How does a small helical protein hold on to a surface that is partly greasy and partly charged? Our target is a T9SS type A sorting domain-containing protein from Winogradskyella. At this site, strands carry hydrophobic side chains beside arginines, while neighbouring loops mix aromatic rings with aspartates. A binder has to cover the nonpolar patches without stranding the polar groups between them.

Here is the target: MRTFIKFQYVLVLLICFKLSYAQGIQTVRIDFQNPEGFTRHLALGFVEDNSATDGVDYGYDAPYINDLQDDLNWMIENDRFVIQGVGAFSIQKYYPLGMFLSNAGEVTVSLNALENFENQVDVYLYDLELNSYLQLNDTDFTQSMLTGDYINRFFITFSNNVHSEISNNYLLSINDEKKNDINVWYSSQQNQIRVSDLSHNSNGRLTLYNIVGKKVKEEDISNNKNHISTSGISEGVYLVRIETPTFVYSTKVCITN

And here is the starting design, an 80-residue minibinder: GKLYDFEKVYEEYGDDPDLFFENIKELYKEARENGDTTKENLESLIKVLKRAKKKYPDIASYALIFRIESFINVAEYKLQ

The predicted pose of the binder on its target:
């Protein structure tokens, strides 16, 4: 009995060690083919103990990312990465992508591999602009894309029910581009920034930022008070941001004295 | 154009993968900024990066190996 128990523990330890040693980091591999035929390989590694310290150090691939006019990268706080180390896997997590195209043309996003997952993992490309999921396990994303910086649009997800959380965190910047009825202009005669047509909203908040992003003025506006004074504000270019219950609008104005 | 000694970076820093990567990246950045990403310099860079990739699986992080591989892929694309 004692010899059998010791052998059983040694056998269990050897089996556990081999399984642990053979099992690498759970990894999702995504490929991006740009319009010129280059394939960018991306990797997302799921680690238990936040070796995110390692991820942060290895997330600085920006210098040779800048050698490509057309690329796809993981996005962390506006920085671009080819590999990202994150915490433990969960089907409720999502990971932003940035697509940067100086040349229009056909792009492909595909699932290259799933490594070290014990069970099947569904991988989706979520398009926040279209509110649509494409399951990459089944079909590559292939689309003709115009030039532009597609930030806050594409996400890697592991379920088809995370769009509400994504929308809550990201939809604000997409809605900026879809509000075309509002007019904002500077009146030098009146020393005012004026706003026409808050659409279906009775109120909003106007914020003025200087070129370094510092807030220099903030004021409530309404259909009865559709302007803000520029008295005491230096000449220059400013960003005007208007926030309403249903949309956010931004534009630049040049304040002159 | 000017020849860049990527081999020397490996000789000096090749036993420390993190220092190697930082120094090879900085030398490449210098070559790029000077307009010296010539065929000869790219071929030398690729050769050195592939040597590092072979040496490093047991002493470097997975993320660093992936970044070296990504660098090779970009350099090979520019070479064609």
């Amino acid at each position: 009995m004692r010899t059998f128990i010791k052998f059983q523990y040694v056998l269990v330890l050897l089996i556990c060690f081999k399984l642990s040693y053979a099992q690498g980091i759970q990894t999702v591999r995504i490929d991006f083919q740009n319009p010129e035929g280059f394939t960018r390989h991306l990797a997302l590694g799921f680690v238990e103990d936040n070796s995110a310290t390692d991820g942060v150090d290895y997330g600085y691939d920006a210098p040779y990312i800048n050698d490509l006019q057309d690329d796809l990268n993981w996005m962390i706080e506006n920085d671009r990465f080819v590999i990202q180390g994150v915490g433990a896997f969960s089907i409720q997590k999502y990971y932003p992508l940035g697509m940067f195209l100086s040349n229009a043309g056909e792009v492909t996003v595909s699932l290259n591999a799933l490594e070290n997952f014990e069970n099947q993992v569904d991988v989706y490309l979520y398009d926040l602009e279209l509110n649509s999921y494409l399951q990459l396990n089944d079909t590559d994303f292939t689309q003709s894309m115009l030039t532009g910086d597609y930030i806050n649009r594409f996400f890697i997800t592991f379920s088809n029910n995370v769009h509400s959380e994504i929308s809550n965190n990201y939809l604000l910047s997409i809605n900026d581009e879809k509000k075309n009825d509002i007019n904002v202009w500077y009146s030098s005669q009146q020393n005012q920034i004026r706003v026409s047509d808050l659409s279906h909203n009775s109120n909003g908040r106007l914020t003025l930022y200087n070129i370094v992003g510092k807030k220099v003025k903030e004021e409530d506006i309404s259909n009865n008070k559709n302007h803000i004074s520029t008295s005491g504000i230096s000449e220059g270019v400013y960003l005007v941001r208007i926030e309403t219950p249903t949309f956010v609008y931004s534009t630049k104005v040049c304040i002159t004295n | 154009g000017k020849l860049y000694d990527f081999e020397k970076v490996y000789e000096e820093y090749g036993d420390d993968p993190d220092l190697f990567f930082e120094n090879i990246k900085e030398l490449y950045k210098e070559a790029r900024e000077n307009g010296d990403t010539t065929k000869e310099n790219l071929e030398s860079l690729i050769k050195v990066l592939k040597r590092a990739k072979k040496k490093y699986p047991d002493i470097a992080s997975y993320a660093l190996i992936f970044r070296i591989e990504s660098f090779i892929n970009v350099a090979e694309y520019k070479l064609q």

Every structure and binding outcome you will meet is computed, and none is measured. The binder faces the target mainly with helices 2 and 4. Each trial edits the best design so far, which we call the parent.

## Trial 1: F71->Y

We begin in helix 4, where the binder's F71 rests against target Y64. F71->Y adds a hydroxyl to the ring. Predicted binding suffers badly. No reliable pose emerges, so we can only infer that this spot has little room, or no partner, for a polar tip.

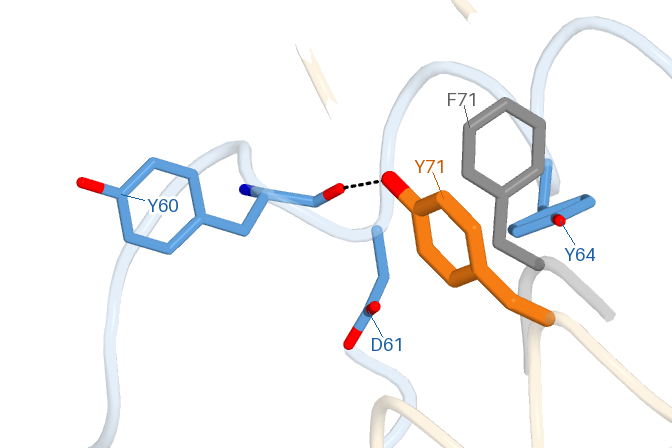
F71->Y near target Y60, D61 and Y64, with the old side chain gray, the new one orange and target residues blue. The close-ups each come from a single predicted structure, whose polar contacts are dashed; some don't hold up in repeat predictions, and the text doesn't count them.

## Trial 2: F71->N

F71->N replaces that same ring on target Y64 with a small amide. Once it is made, the modelled interaction is undermined. The binder shifts, N71 meets target I65, and helix 2 loses its packing on target P63 and D67. Both substitutions suggest that this position prefers a wholly nonpolar ring.

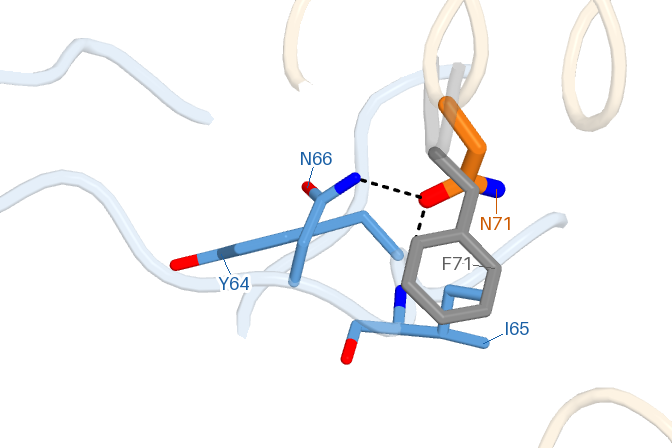
F71->N with target Y64, I65 and N66.

## Trial 3: S61->A

The binder's S61, in the loop before helix 4, hydrogen-bonds to target Y58. S61->A removes its hydroxyl, and seems to hurt predicted binding severely. The complex has no dependable arrangement. Perhaps the hydroxyl helps hold this starting pose, or shapes the binder's own loop.

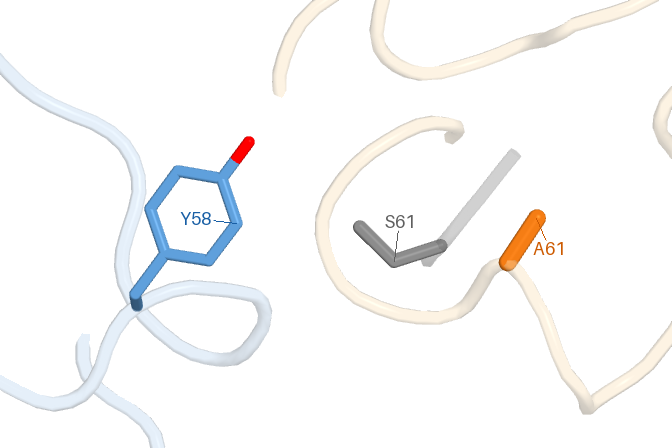
S61->A beside target Y58.

## Trial 4: F66->M

The binder's F66 lies across the target's strands, against H41, L42, A43, V82 and I83. Under F66->M, the interface is expected to become far weaker. The prediction settles on no trustworthy pose. Methionine is hydrophobic too, but a flexible chain probably cannot cover this patch as a broad, rigid ring does.

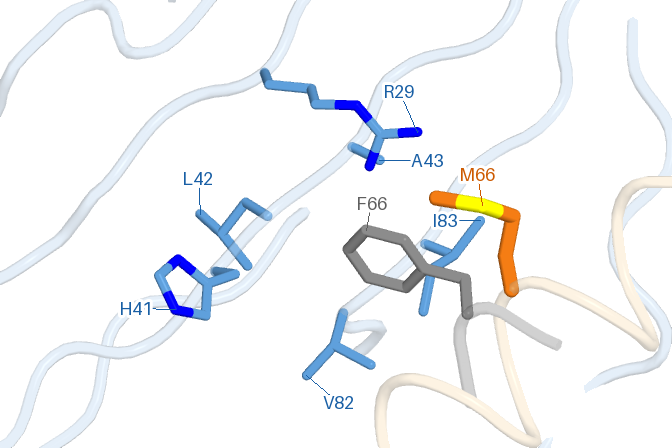
F66->M among target R29, H41, L42, A43, V82 and I83.

## Trial 5: N73->A

Farther along helix 4, N73 leans on target F38. With N73->A, predicted binding suffers heavily, and the binder's placement becomes uncertain. Alanine suits a helix, so the likelier problem is that it is too short to reach the target's ring.

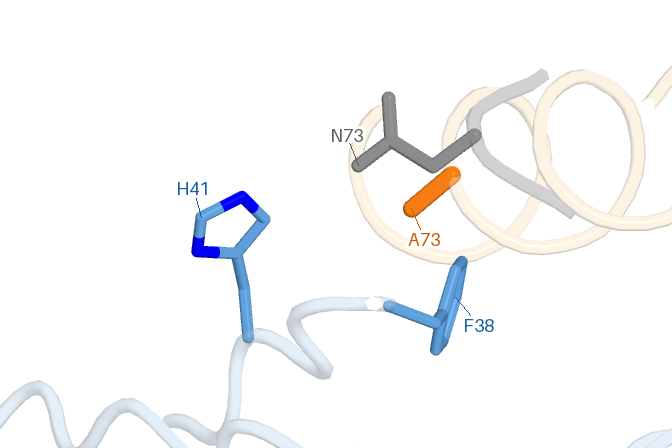
N73->A with target F38 and H41.

## Trial 6: L64->K and F66->Y

L64->K puts a charge where the binder only grazes target Y58, and F66->Y adds a hydroxyl to the ring on the patch around target V82 and I83. Once both are made, the computed interaction is deeply undermined, with no credible pose. Burying either polar group could be costly, but we cannot divide the blame.

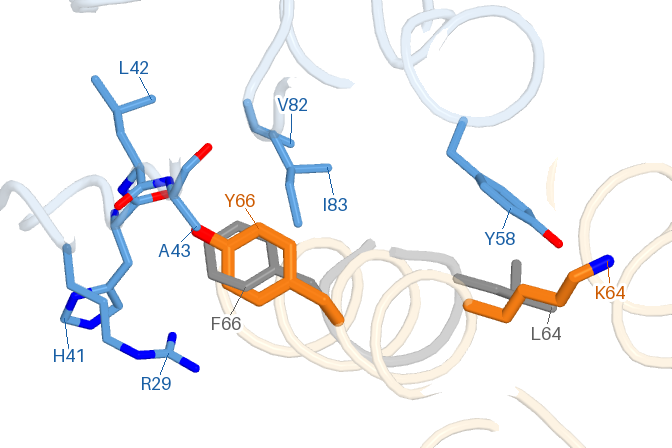
L64->K and F66->Y, laid onto the parent's pose, with target H41, L42, A43, Y58, V82 and I83.

## Trial 7: V74->A

The binder's V74 brushes target F38, R40, Y64, D67 and L68. V74->A seems to hurt predicted binding greatly, leaving no convincing pose. Such light contacts hardly explain so large an effect, although valine may fill the space between these residues.

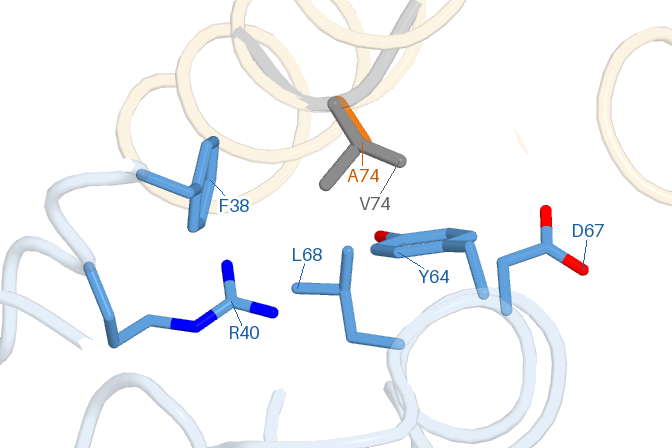
V74->A, laid onto the parent's pose, amid target F38, R40, Y64, D67 and L68.

## Trial 8: F66->M and R67->L

F66->M again replaces the ring on the strand patch. R67->L removes an arginine that lies against target Y58 and forms a salt bridge with target D61. Under this pair, the interface is predicted to become weaker.

M66 keeps only target A43 and I83, and L67 also turns to I83. The binder's Y62 leaves I83 for target I25 and T27, its S70 hydrogen-bonds to target R40, and its K25 loses target P63. The thinner cover at 66 probably costs something. Yet the setback is smaller than with F66->M alone, hinting that the arginine is dispensable.

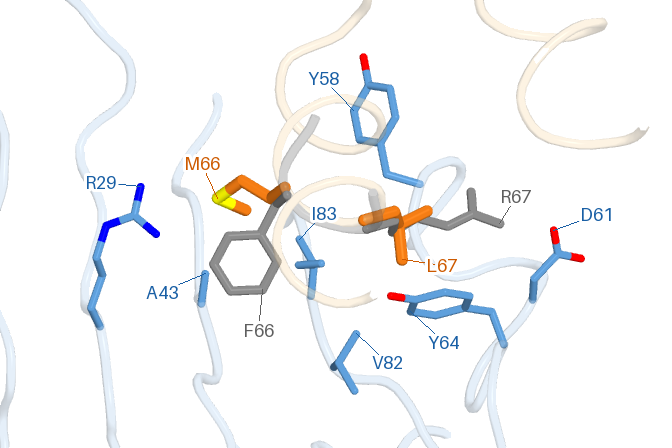
F66->M and R67->L with target A43, Y58, D61, V82 and I83.

## Trial 9: Y62->I

The binder's Y62 hydrogen-bonds to target R29 and packs against both R29 and I83. As for Y62->I, predicted binding suffers sharply, and no pose can be trusted. Isoleucine offers neither a hydroxyl nor a flat face for the arginine, and either loss could matter.

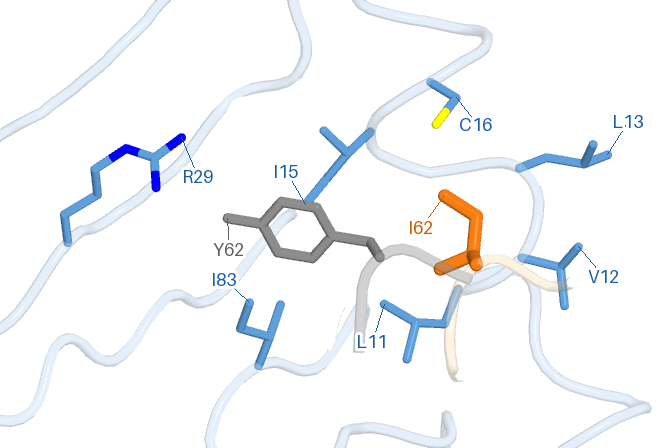
Y62->I with target residues including R29 and I83.

## Trial 10: R67->S

Now R67->S shortens the side chain that lies on target Y58 and pairs with target D61. Once it is made, the modelled interaction is strengthened, and this becomes the parent.

S67 merely skims target A62 and V82. The binder shifts, its K25 and F71 moving from target P63 and Y64 onto I65. Apparently the arginine constrained the fit by more than its salt bridge was worth.

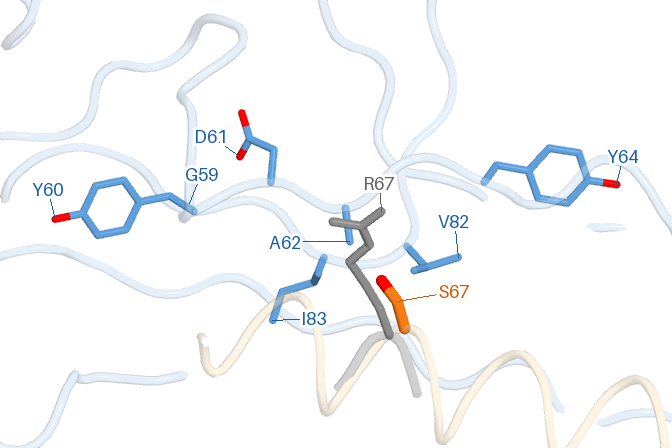
R67->S with target D61, A62, Y64, V82 and I83.

## Trial 11: A63->F

In this parent, the binder's A63 sits against target I83. A63->F seems not to matter for predicted binding, so alanine stays. The ring keeps I83 and reaches target I25, G45, Y60 and G85. There is evidently room, but the added contacts bring no clear benefit, and they do not tell us why.

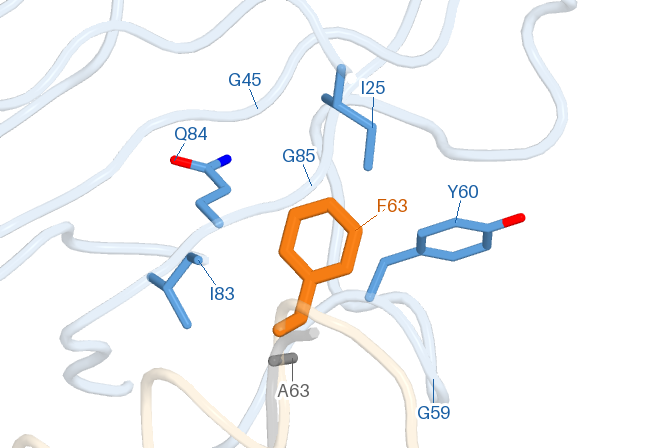
A63->F among target I25, G45, Y60, I83 and G85.

## Trial 12: S70->N

The binder's S70 lies just within reach of target R40, H41 and V82. Under S70->N, the interface is expected to become neither stronger nor weaker, and we keep the parent. N70 hydrogen-bonds to R40 and the H41 backbone, and packs on V82. These neutral bonds may only repay the cost of displacing water.

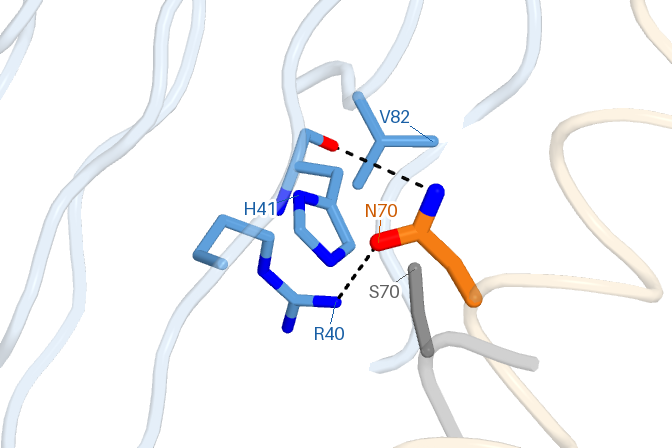
S70->N facing target R40, H41 and V82.

## Trial 13: Y77->M

Near the end of helix 4, Y77 covers target F38 and L68. With Y77->M, predicted binding suffers greatly, and no reliable pose remains. Hydrophobicity alone seems insufficient here, and the ring's shape may be what counts.

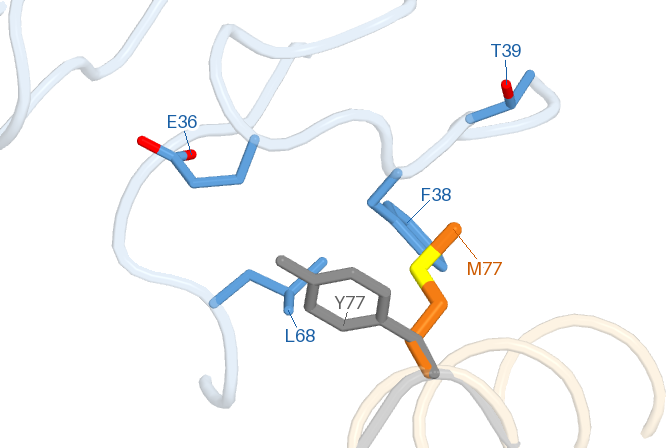
Y77->M, laid onto the parent's pose, with target E36, F38, T39 and L68.

## Trial 14: Y77->Q

Y77->Q puts an amide in place of that ring on target F38 and L68. Once it is made, the computed interaction is severely undermined.

Q77 touches F38 and T39 and hydrogen-bonds to the T39 backbone, but abandons L68. The pose moves, and despite some new contacts, the binder's N73 and V74 lose target F38 and its Y62 loses target I83. With both replacements faring poorly, the ring probably anchors this end of the helix.

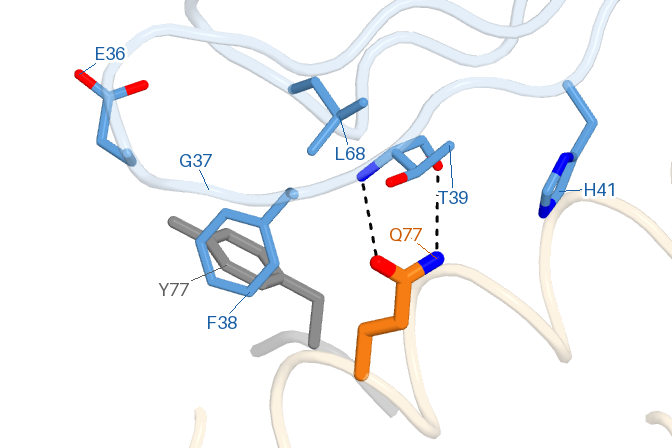
Y77->Q with target F38, T39, H41 and L68.

## Trial 15: S70->E

We return to the serine that lightly touches target R40, H41 and V82. S70->E seems to help predicted binding, and is carried forward alongside S67.

E70 forms a salt bridge with R40, hydrogen-bonds to the H41 backbone, and packs on H41 and V82. As the pose adjusts, the binder's N73 gains a hydrogen bond to the backbone of target T39. Asparagine reached the same partners without benefit, so the negative charge, perhaps helped by extra length, is the likely difference.

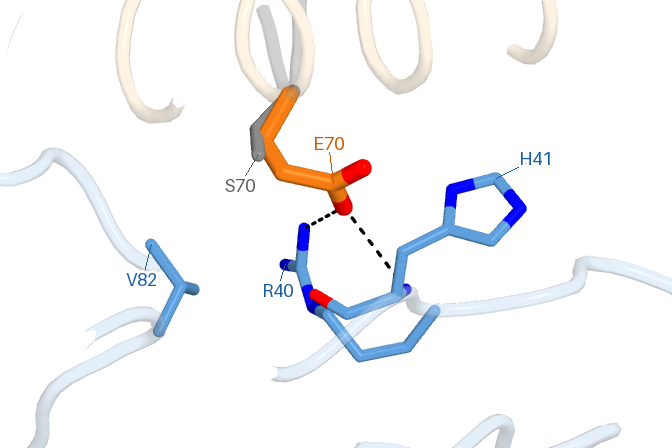
S70->E facing target R40, H41 and V82.

## Trial 16: S61->F

By now the binder's S61 has left target Y58 and only grazes target Y60. Under S61->F, the interface is predicted to become weaker. The pose shifts, and the ring finds no lasting partner. As with alanine, the binder's loop may miss a small polar residue, though the contacts cannot confirm that.

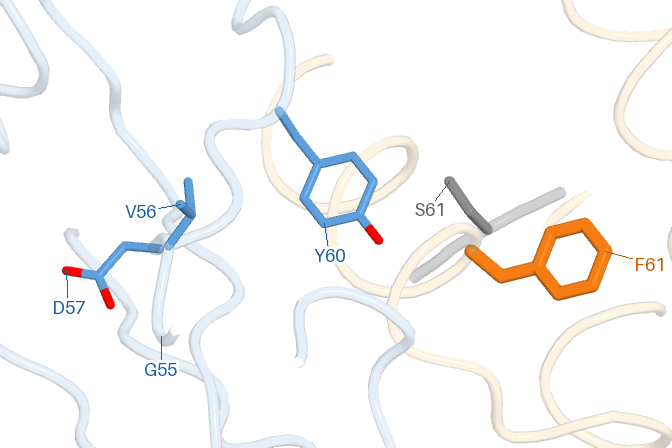
S61->F near target G55, V56, D57 and Y60.

## Trial 17: R32->Q

Over in helix 2, R32 packs on target D67 and forms a salt bridge with it. On the matter of R32->Q, predicted binding is essentially unaffected, so arginine stays. Q32 keeps the packing without the charge pair. That bridge may be too exposed to water to contribute much.

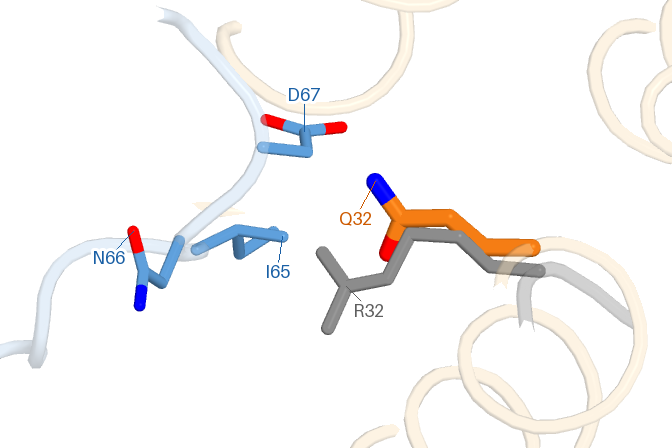
R32->Q with target I65, N66 and D67.

## Trial 18: S61->T and S67->Q

S61->T adds a methyl to the binder residue grazing target Y60, while S67->Q lengthens the one skimming target Y60, V82 and I83. Once both are made, the modelled interaction is strengthened, and both are kept.

T61 has no persistent target contact. Q67 hydrogen-bonds to target Y64 and packs on Y64 and I83. The binder shifts, bringing its F21 onto target Y64, its Y28 onto P63 and its K29 into a salt bridge with D61, while its K78 loses a hydrogen bond to the target's D67 backbone. Glutamine makes the visible contacts, but threonine could be shaping the loop, so the credit belongs to the pair.

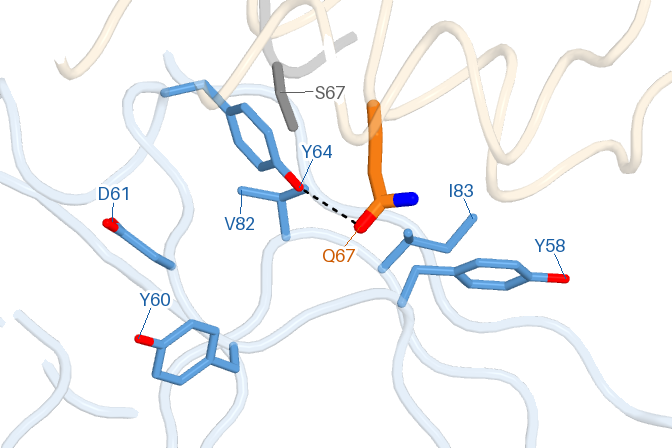
S67->Q with target Y58, Y60, D61, Y64, V82 and I83.

## What this target asks for

The best design overall comes from trial 18: GKLYDFEKVYEEYGDDPDLFFENIKELYKEARENGDTTKENLESLIKVLKRAKKKYPDIATYALIFQIEEFINVAEYKLQ

It differs from the start by S61->T, R67->Q and S70->E. It is predicted to bind far better, with a confidently modelled interface.

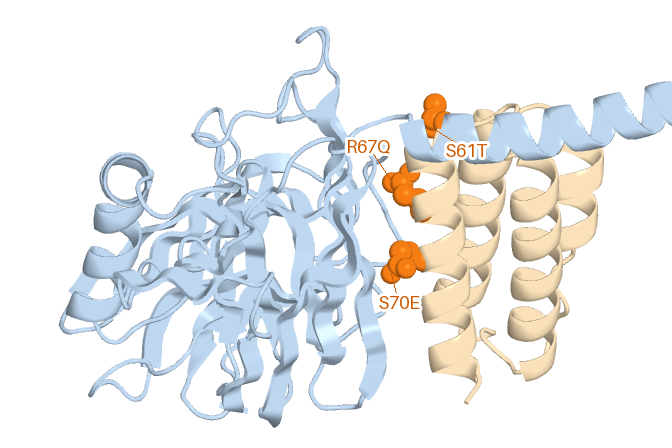
The final complex, with the target pale blue, the binder pale orange and the side chains changed from the start as orange spheres.

The predictions favor a row of aromatic rings along helix 4: Y62 at target R29 and I83, F66 on the strand patch around V82, F71 at Y64, and Y77 over F38 and L68. Between them, they favor keeping the binder's N73 and V74 against target F38.

For polar contacts, they favor glutamate at binder position 70, facing target R40, and a neutral side chain at 67, best as glutamine accompanied by a small hydroxyl-bearing threonine at 61. Helix 2 covers the target loop from D61 to D67, although the charge on its R32 appears optional, as does extra bulk at binder position 63.

They argue against replacing the rings with nonaromatic side chains, adding a hydroxyl at 71, trimming 73 or 74 to alanine, or putting alanine or phenylalanine at 61. And they caution against valuing a salt bridge on sight: in these models, adding one helps at 70, removing one helps at 67, and removing one at 32 makes little difference.